# Tuning an antibody Fv against a Pseudomonas LprI family protein

The binder covered a largely helical surface on its target, a Pseudomonas protein of the LprI lysozyme inhibitor family. There, a tyrosine and a tryptophan lay among many acidic and basic side chains.

Target: MVDYANESYPAWKKSNEDMDKRYKQLMKEAEQEPKKDSASRLASAKDHWERFRADFCRSVSDTYGGAWSSTHESEYRVKLANQFKNIMDDYGW

Starting Fv: VH: EVQLVESGGGLVKPGGSLKLSCAASGFYSSESFISWVRQSPEKRLEWVAEVPIDEGFGYYPDTLTGRFTISRDNAKNTLYLEMTSLRSEDTAMYYCASERAGEEYWGQGTLVTVSA VL: DIVMTQSPSSLAVSVGEKVTMSCRSSQSLDEGDEGEKYLAWFQQKPGQSPKMLIYWDSSRQSGVPDRFTGSGSGTDFTLTISSVQAEDLAVYYCKQDVKPQTFGGGTKLEIK

A model of the two together, with the target as the first chain:
């Protein structure tokens, strides 16, 4: 069986790295805020969001079998990472 | 702190098979990538497999597709690299590496020698 | 595949000297307008596994001393050690991760 996930893998990995880079920039800003809870709340939010993404994408993979299950999962991982990055790009406005 | 321990290396004849293990601890499972990277006797580093921790399938270079397969035992927090149809050019130190948010940690490696 | 070329292949310096080594990619690593530079540097001391020093071109891994600095863009990237210490004896590798990972051939740093 051909693994179609390899065709979408570069996009998945890149979107995830772009999101994580933005997250680390925001964490640096949050760590410099006078209110000490800001950074810990952001870290907690990221952790919960990643658990959400893992469960949701696993559900997609469980729903689709055969050659397209990994492709559908990767597409949702890209979409979710880009959406979270977009939200973080607006953080503090 | 992330800790990775590879095992399962050894001496094998051409055409043989080996199954390497990467036991991982101390990291969040939902957002990490685990890679297998090998280092030849000439010290060249080459990526041979990668899996996002939460996926059930791995990604491989085109040149290795069909010979190397990743599997995972979530209960033991262990990744496996199954290598088949081994050739002398597969002789290398095999490392697993964990990546999360840019930062990367490597194990100590397990030696695979493919020799007649 | 993106080919990574490192130079020089080896060099020898005295403790306290500044060292600069180069990594060049066969394709630009500045994907998109944000210039995402998924370029990393690794140190491999004799008998040890590789250890990451720099990720995302210029971010230091936790625990890496300030004397290590990464910079660059496009196809040209540089690792600088501002004041070499005896413990810096190692081979240094670059890696790109914009496309499926590929590594440079390494630069061997010797201490006189």
């Amino acid at each position: 069986m051909v693994d179609y996930a390899n065709e979408s893998y570069p996009a998945w990995k890149k979107s995830n790295e772009d999101m994580d880079k933005r997250y680390k920039q925001l964490m640096k800003e949050a760590e410099q805020e006078p209110k000490k809870d800001s950074a810990s709340r952001l870290a907690s939010a990221k952790d919960h969001w990643e658990r959400f993404r893992a469960d949701f994408c696993r559900s997609v993979s469980d729903t689709y079998g055969g050659a397209w299950s990994s492709t559908h999962e990767s597409e949702y991982r890209v979409k979710l990472a880009n959406q979270f990055k977009n939200i973080m790009d607006d953080y503090g406005w | 702190e992330v800790q990775l321990v590879e095992s399962g290396g050894g001496l094998v004849k051409p055409g043989g098979s080996l199954k390497l293990s990467c036991a991982a601890s101390g990291f969040y499972s939902s957002e990490s990538f685990i890679s297998w990277v090998r280092q030849s006797p000439e010290k060249r580093l080459e990526w041979v497999a990668e899996v996002p921790i939460d996926e059930g399938f791995g990604y491989y270079p085109d040149t290795l597709t069909g010979r190397f397969t990743i599997s995972r035992d979530n209960a033991k927090n262990t990744l496996y690299l199954e290598m088949t149809s081994l050739r002398s050019e597969d002789t290398a130190m095999y490392y697993c590496a964990s990546e999360r948010a840019g930062e990367e940690y490597w194990g100590q490696g397990t030696l695979v020698t493919v020799s007649a | 595949d993106i080919v990574m070329t490192q130079s020089p292949s080896s060099l020898a310096v005295s403790v306290g000297e500044k060292v600069t080594m180069s990594c060049r990619s066969s394709q630009s690593l500045d994907e998109g307008d944000e210039g995402e530079k998924y370029l990393a540097w690794f140190q491999q001391k004799p008998g040890q596994s590789p250890k990451m020093l720099i990720y995302w071109d210029s971010s230091r891994q936790s625990g890496v001393p300030d004397r290590f600095t990464g910079s660059g863009s496009g196809t040209d990237f540089t690792l600088t050690i501002s004041s070499v210490q005896a413990e810096d004896l190692a081979v240094y590798y670059c890696k790109q991760d914009v496309k499926p990972q590929t590594f440079g051939g390494g630069t061997k740093l010797e201490i006189k």

All structures and binding effects described here are model predictions, not experimental findings. Binder residues carry HC (heavy chain) or LC (light chain), and unprefixed residues belong to the target. Numbering is sequential along each chain. Each step applied its swaps to the running best, initially the starting Fv.

## Step 1: HC Y59L, HC G102N

With HC Y59L and HC G102N, the binder was predicted to bind worse. In CDR-H2, HC Y59 had rested against A5, N6 and Y9, while HC G102 in CDR-H3 had grazed E17. The variant could not be placed reliably, so the cause remained uncertain.

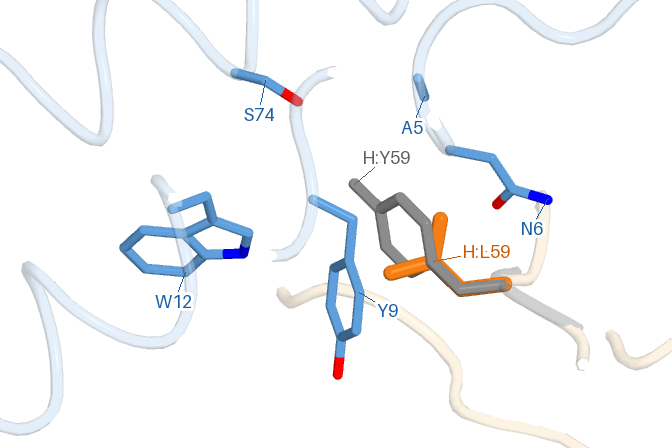
HC Y59L overlaid on the earlier pose near A5, N6 and Y9, with the old side chain gray, the new one orange and target residues blue. These views use one predicted model apiece and draw its polar contacts as dashes; the text goes by what most predictions agree on, which may be fewer bonds.

## Step 2: HC F33Y, HC D54E, LC E36D

Combining HC F33Y, HC D54E and LC E36D was likely a wash for predicted binding. The CDR-H1 tyrosine kept phenylalanine's packing on W12 and K13 but lost Y9 and N16. HC E54 traded a backbone hydrogen bond to R58 for a salt bridge and touched A54. LC D36, still acidic, stayed paired with K21 and close to the like-charged D18. The swaps were not kept.

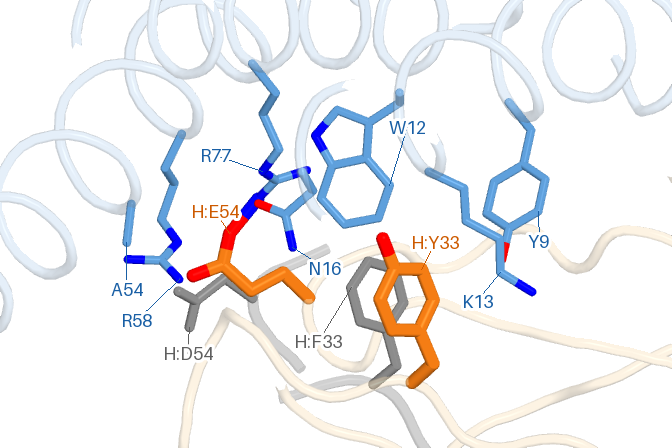
HC F33Y and HC D54E with W12, K13, A54 and R58.

## Step 3: HC F57M, HC Y59V

The HC F57M, HC Y59V variant showed essentially no change in computed affinity. Methionine gave up the ring's contacts with A5 and S70, and valine only brushed Y9 and P10. The pose shifted, and HC E31 replaced HC E55 as the salt-bridge partner of R77, perhaps offsetting the lost packing. The starting Fv remained the running best.

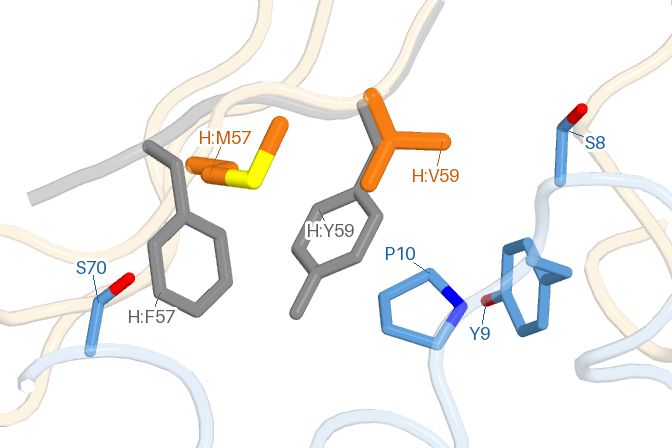
HC F57M and HC Y59V near Y9, P10 and S70, with the old binder overlaid on the new pose.

## Step 4: HC F33D, LC Y55H

In the HC F33D, LC Y55H variant, modelled binding was weaker than in the running best. HC F33 had lain against Y9, W12, K13 and N16, and framework residue LC Y55 had hydrogen-bonded to K24. The shorter replacements may have fallen short of these partners, but no dependable pose showed this.

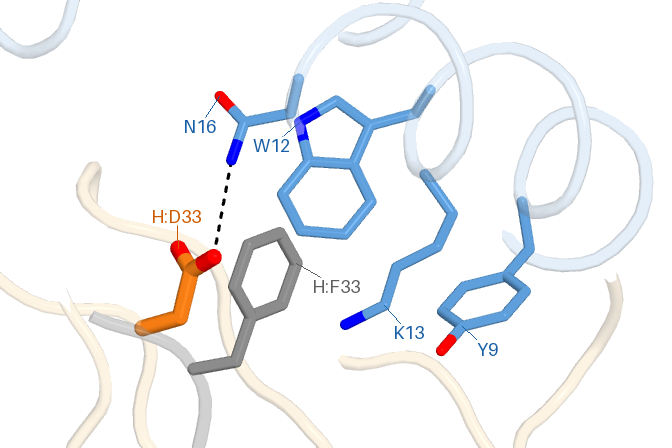
HC F33D beside Y9, W12, K13 and N16.

## Step 5: HC S30T, HC R100K

HC S30T with HC R100K did essentially nothing to predicted binding and was not retained. Both sites were peripheral. Threonine, with its extra methyl group, turned a glancing contact with A54 into packing, while lysine lost arginine's faint contact with E50.

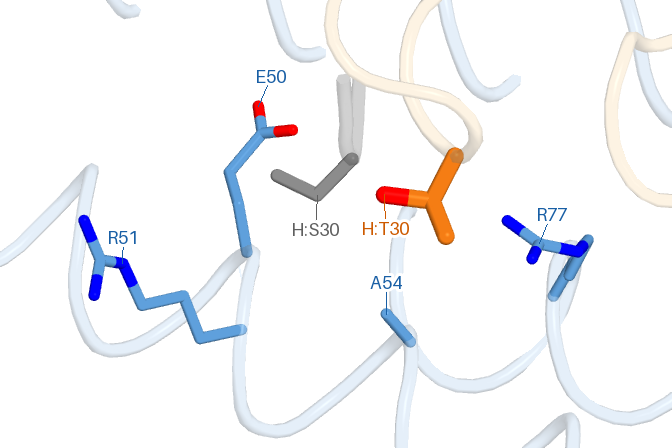
HC S30T near E50 and A54.

## Step 6: HC Y59L, LC W56F

Once HC Y59L and LC W56F were made, the binder was expected to bind worse. In CDR-L2, LC W56 had covered D20, K21 and K24 and hydrogen-bonded to E17, which a phenylalanine side chain cannot do. The tyrosine ring against A5, N6 and Y9 was also gone. No trustworthy pose emerged, and neither swap could be singled out.

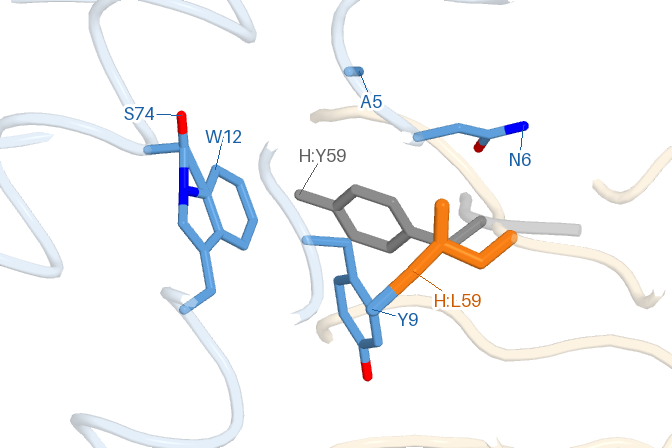
HC Y59L beside A5, N6 and Y9.

## Step 7: HC P52L, HC D54T, LC D97T

The set HC P52L, HC D54T and LC D97T was predicted to be a wash. Leucine retained W12 and reached R77, while HC T54 hydrogen-bonded to R77 in place of the backbone bond to R58. In CDR-L3, LC T97 surrendered a salt bridge to K13. Gains and losses may have cancelled, and the running best stood.

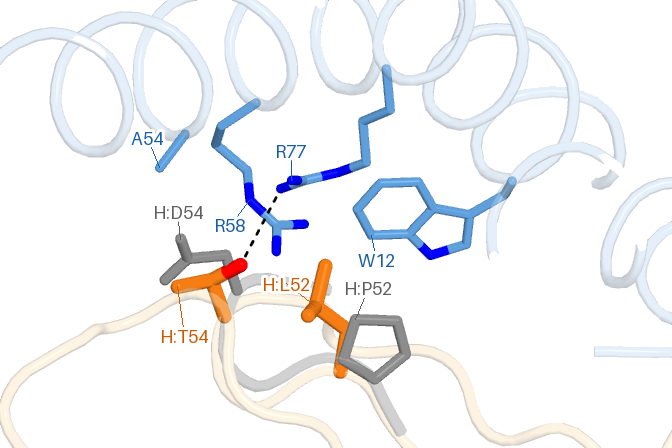
HC P52L and HC D54T with W12, R58 and R77.

## Step 8: HC A101V, HC E103P

The HC A101V, HC E103P variant showed a loss in computed affinity. HC A101 had nestled against D20 and K24, its backbone hydrogen-bonded to K24, and HC E103 had paired with the same lysine. Proline removed that charge and might have distorted CDR-H3, although the new pose was too uncertain to tell.

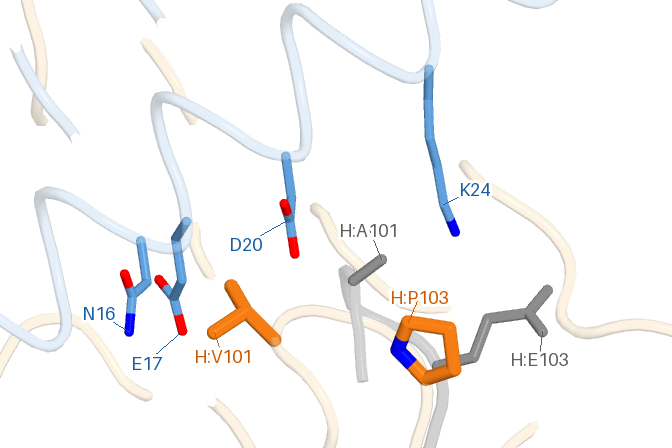
HC A101V and HC E103P near D20 and K24.

## Step 9: HC Y59I, LC E34R, LC Y38F

With HC Y59I, LC E34R and LC Y38F, predicted binding was weaker than in the running best. The swaps removed a ring that had contacted Y9, reversed a charge that had paired with K85 near D89, and deleted the hydroxyl of a tyrosine hydrogen-bonded to D18. Any could have mattered, and the new contacts were unresolved.

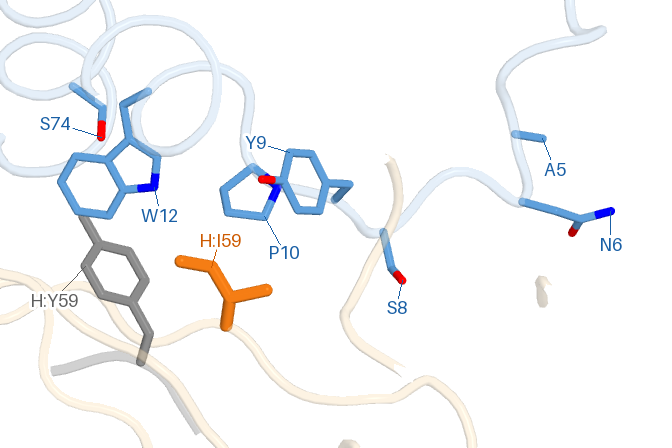
HC Y59I near A5, N6 and Y9.

## Step 10: HC F33E, HC D54T, HC F57Y

Together, HC F33E, HC D54T and HC F57Y reduced modelled binding. The original residues had engaged, respectively, the patch around W12, the basic R58, and A5 with S70. Without a credible pose, the contacts could not explain the loss. The starting Fv was still the running best.

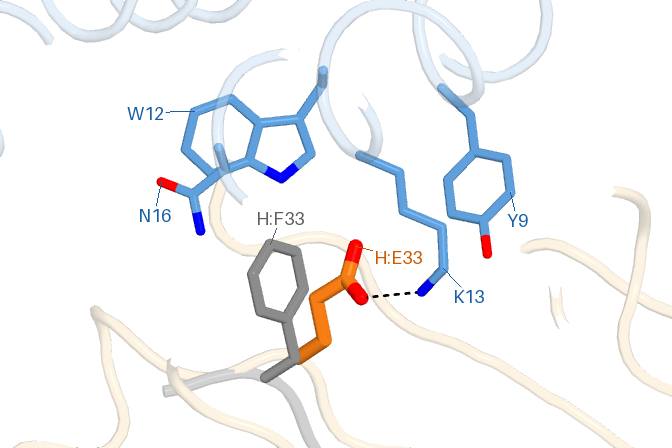
HC F33E with Y9, W12, K13 and N16.

## Step 11: HC E55Q, HC A101L, LC Y38N

With HC E55Q, HC A101L and LC Y38N, the binder was predicted to bind better. Leucine preserved alanine's contacts with D20 and K24 and extended to Y23. Neutral HC Q55 gave up the R77 salt bridge but removed a negative charge near E73. LC N38 left D18 and hydrogen-bonded to E17 and K21.

Added packing and reduced repulsion plausibly outweighed the losses, which included the salt bridge from HC E103 to K24. All three swaps entered the running best.

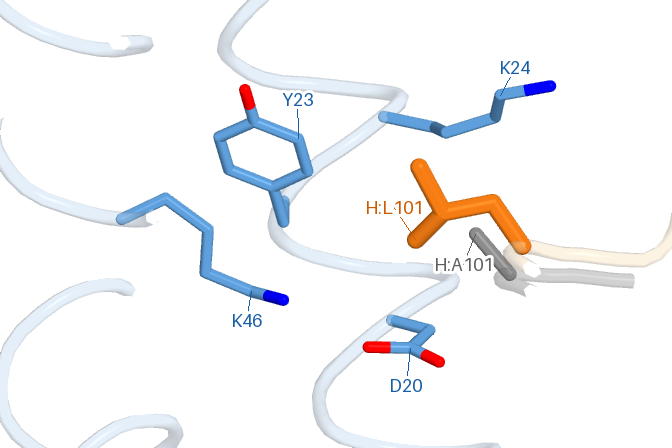
HC A101L beside D20, Y23 and K24.

## Step 12: HC P52L, LC K99N

HC P52L with LC K99N was likely an improvement in predicted binding, and both were carried forward. Leucine lay against W12 as proline had. LC N99 settled onto P10, whereas lysine had only skimmed Y9. HC F33 also gained packing on Y9 and K13, suggesting a better fit along that helix. HC P52L had appeared in a neutral combination in step 7, so it could not take sole credit.

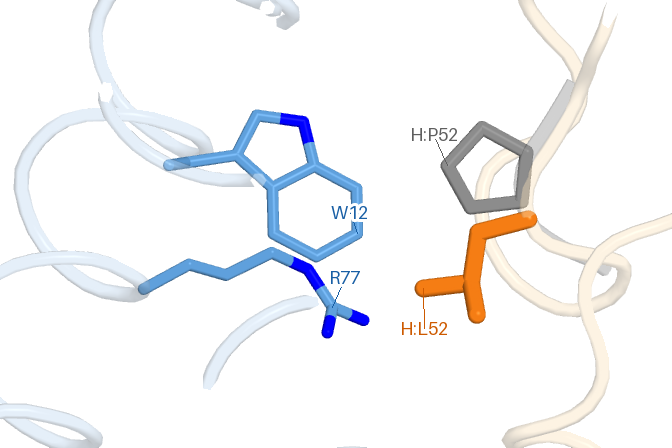
HC P52L near W12 and R77.

## Step 13: HC Q55W, HC R100E

The HC Q55W, HC R100E variant lost computed affinity. Where glutamine had contacted E73, tryptophan also spread over Y9, W12, S70 and S74. However, HC R100 had by now formed a salt bridge with E50, despite nearby K46, and glutamate made no lasting contact. The lost bridge or the bulky ring may have cost more than the broader packing returned.

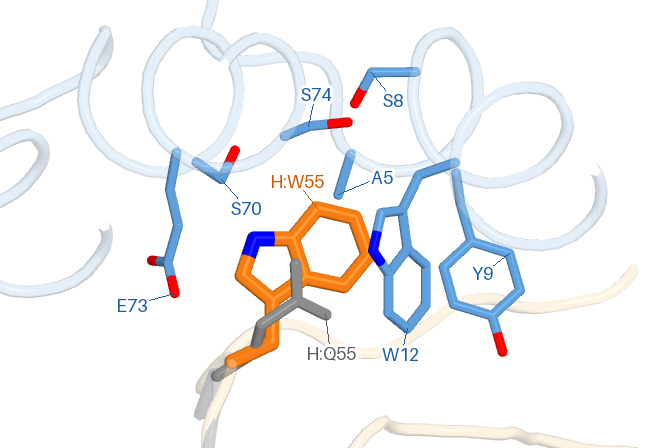
HC Q55W among Y9, W12, S70, E73 and S74.

## Step 14: HC F33Y, HC Q55D, LC W56Y

In the HC F33Y, HC Q55D, LC W56Y variant, modelled binding was far weaker than in the running best. HC Y33 exchanged packing on Y9, W12 and K13 for a hydrogen bond to N16. HC D55 scarcely reached E73, and HC D54 now lay near that like charge. LC Y56 kept K21 and K24, but HC L101 lost its hold on K24. Lost packing and repulsion probably combined.

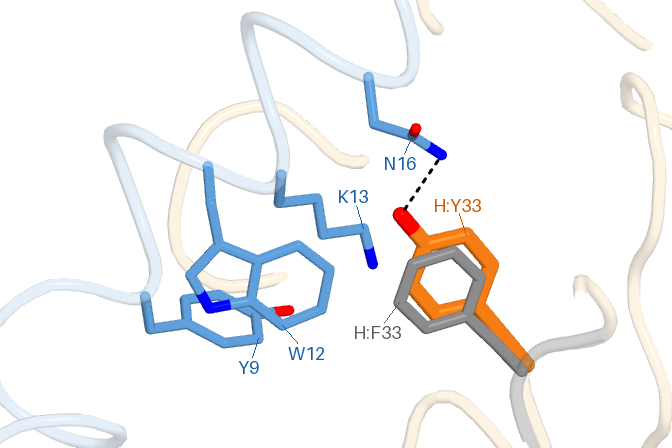
HC F33Y beside Y9, W12, K13 and N16.

## Step 15: LC D97T, LC P100L

LC D97T with LC P100L improved predicted binding, and both joined the running best. Proline had made no steady contact, whereas leucine reached N6 and Y9. Threonine sacrificed the K13 salt bridge but removed a negative charge near E17. Since LC D97T had been part of the neutral step 7, the new packing was a plausible contributor, though it was never tested alone.

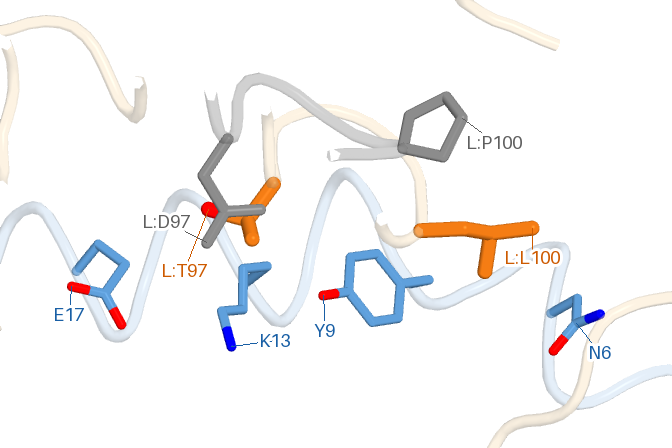
LC D97T and LC P100L with N6, Y9, K13 and E17.

## Step 16: LC D33E, LC Y55L, LC T97N

After LC D33E, LC Y55L and LC T97N, the binder was expected to bind worse. LC E33 lost aspartate's salt bridge to K14 despite keeping its charge, and leucine could not replace tyrosine's hydrogen bond to K24. LC N97 remained marginal, like threonine, so the lost polar contacts seemed the likelier explanation.

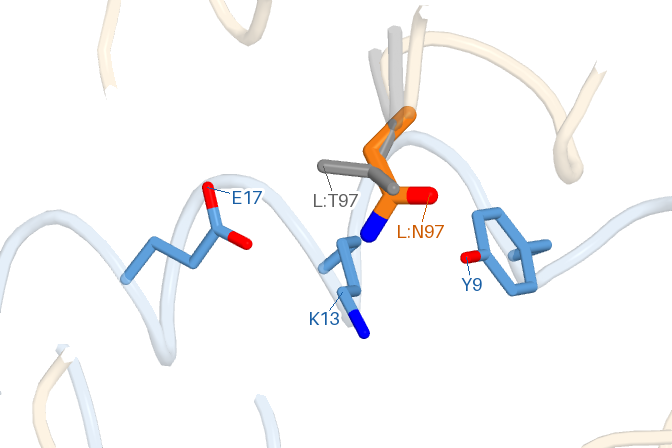
LC T97N near Y9, K13 and E17.

## Step 17: HC F33E, LC G35D

HC F33E with LC G35D was likely a wash in the model and was not kept. Glutamate retained W12, lost N16 and formed a salt bridge with K13, but approached the acidic E17. LC D35 put a charge near D18, where glycine had made no stable contact. Attraction may have balanced repulsion, and in this background HC position 33 did not need a ring.

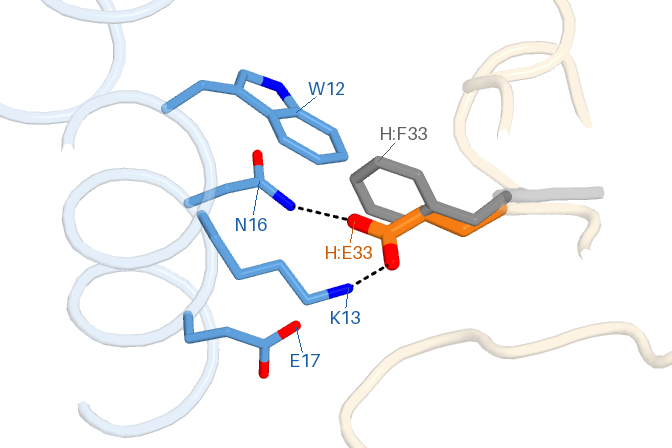
HC F33E beside W12, K13, N16 and E17.

## Step 18: LC V98Y, LC Q101P

The LC V98Y, LC Q101P variant showed a drop in computed affinity. Valine had brushed Y9 and P10, and the larger tyrosine merely grazed P10. Proline met Y9 more closely than glutamine had. Elsewhere, LC E31 lost its packing on K14 and LC N38 on E17, suggesting that the CDR-L3 swaps had unsettled CDR-L1.

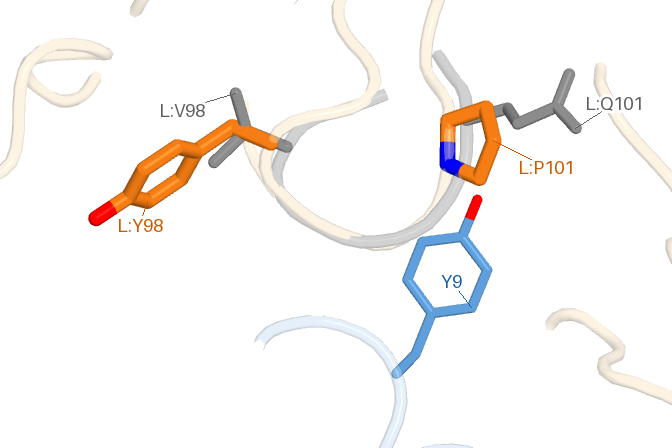
LC V98Y and LC Q101P near Y9.

## The final design

The overall best came from step 15 and carried HC P52L, HC E55Q, HC A101L, LC Y38N, LC D97T, LC K99N and LC P100L. It was predicted to bind far better than the starting Fv, with moderate confidence in the interface.

Final Fv: VH: EVQLVESGGGLVKPGGSLKLSCAASGFYSSESFISWVRQSPEKRLEWVAEVLIDQGFGYYPDTLTGRFTISRDNAKNTLYLEMTSLRSEDTAMYYCASERLGEEYWGQGTLVTVSA VL: DIVMTQSPSSLAVSVGEKVTMSCRSSQSLDEGDEGEKNLAWFQQKPGQSPKMLIYWDSSRQSGVPDRFTGSGSGTDFTLTISSVQAEDLAVYYCKQTVNLQTFGGGTKLEIK

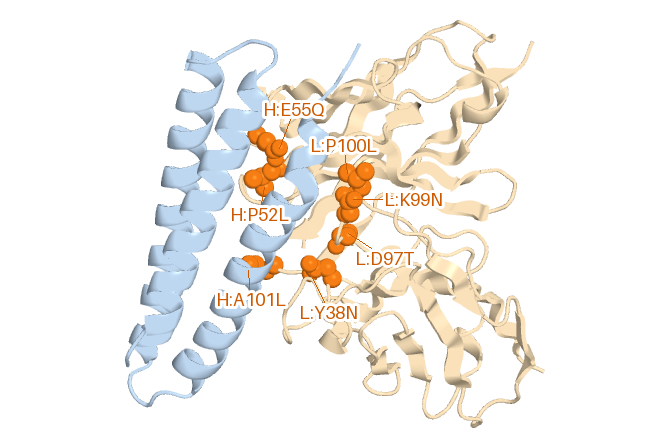
The final complex, with the target pale blue, the binder pale orange and side chains that differ from the start as orange spheres.

## What this target wants from a binder

The predictions favored nonpolar packing on the target's aromatic residues: HC L52 on W12, LC L100 on Y9 and HC L101 on Y23. Rings extended this cover, with HC F33 at W12, HC F57 and HC Y59 around A5, and LC W56 across D20, K21 and K24, although each of the heavy-chain rings was replaceable in some combination.

Where target charges were mixed, the favored designs used neutral polar residues, namely HC Q55, LC N38 and LC T97, with LC N99 beside P10. They retained salt bridges from HC E50 to K13, HC R100 to E50 and LC D33 to K14, along with the hydrogen bond from LC Y55 to K24.

The predictions generally disfavored combinations that made HC Y59 aliphatic, shrank LC Y55 or LC W56, put an acid back beside E73, or introduced proline into either CDR3. Because swaps were always tested together, these preferences describe combinations more securely than single residues.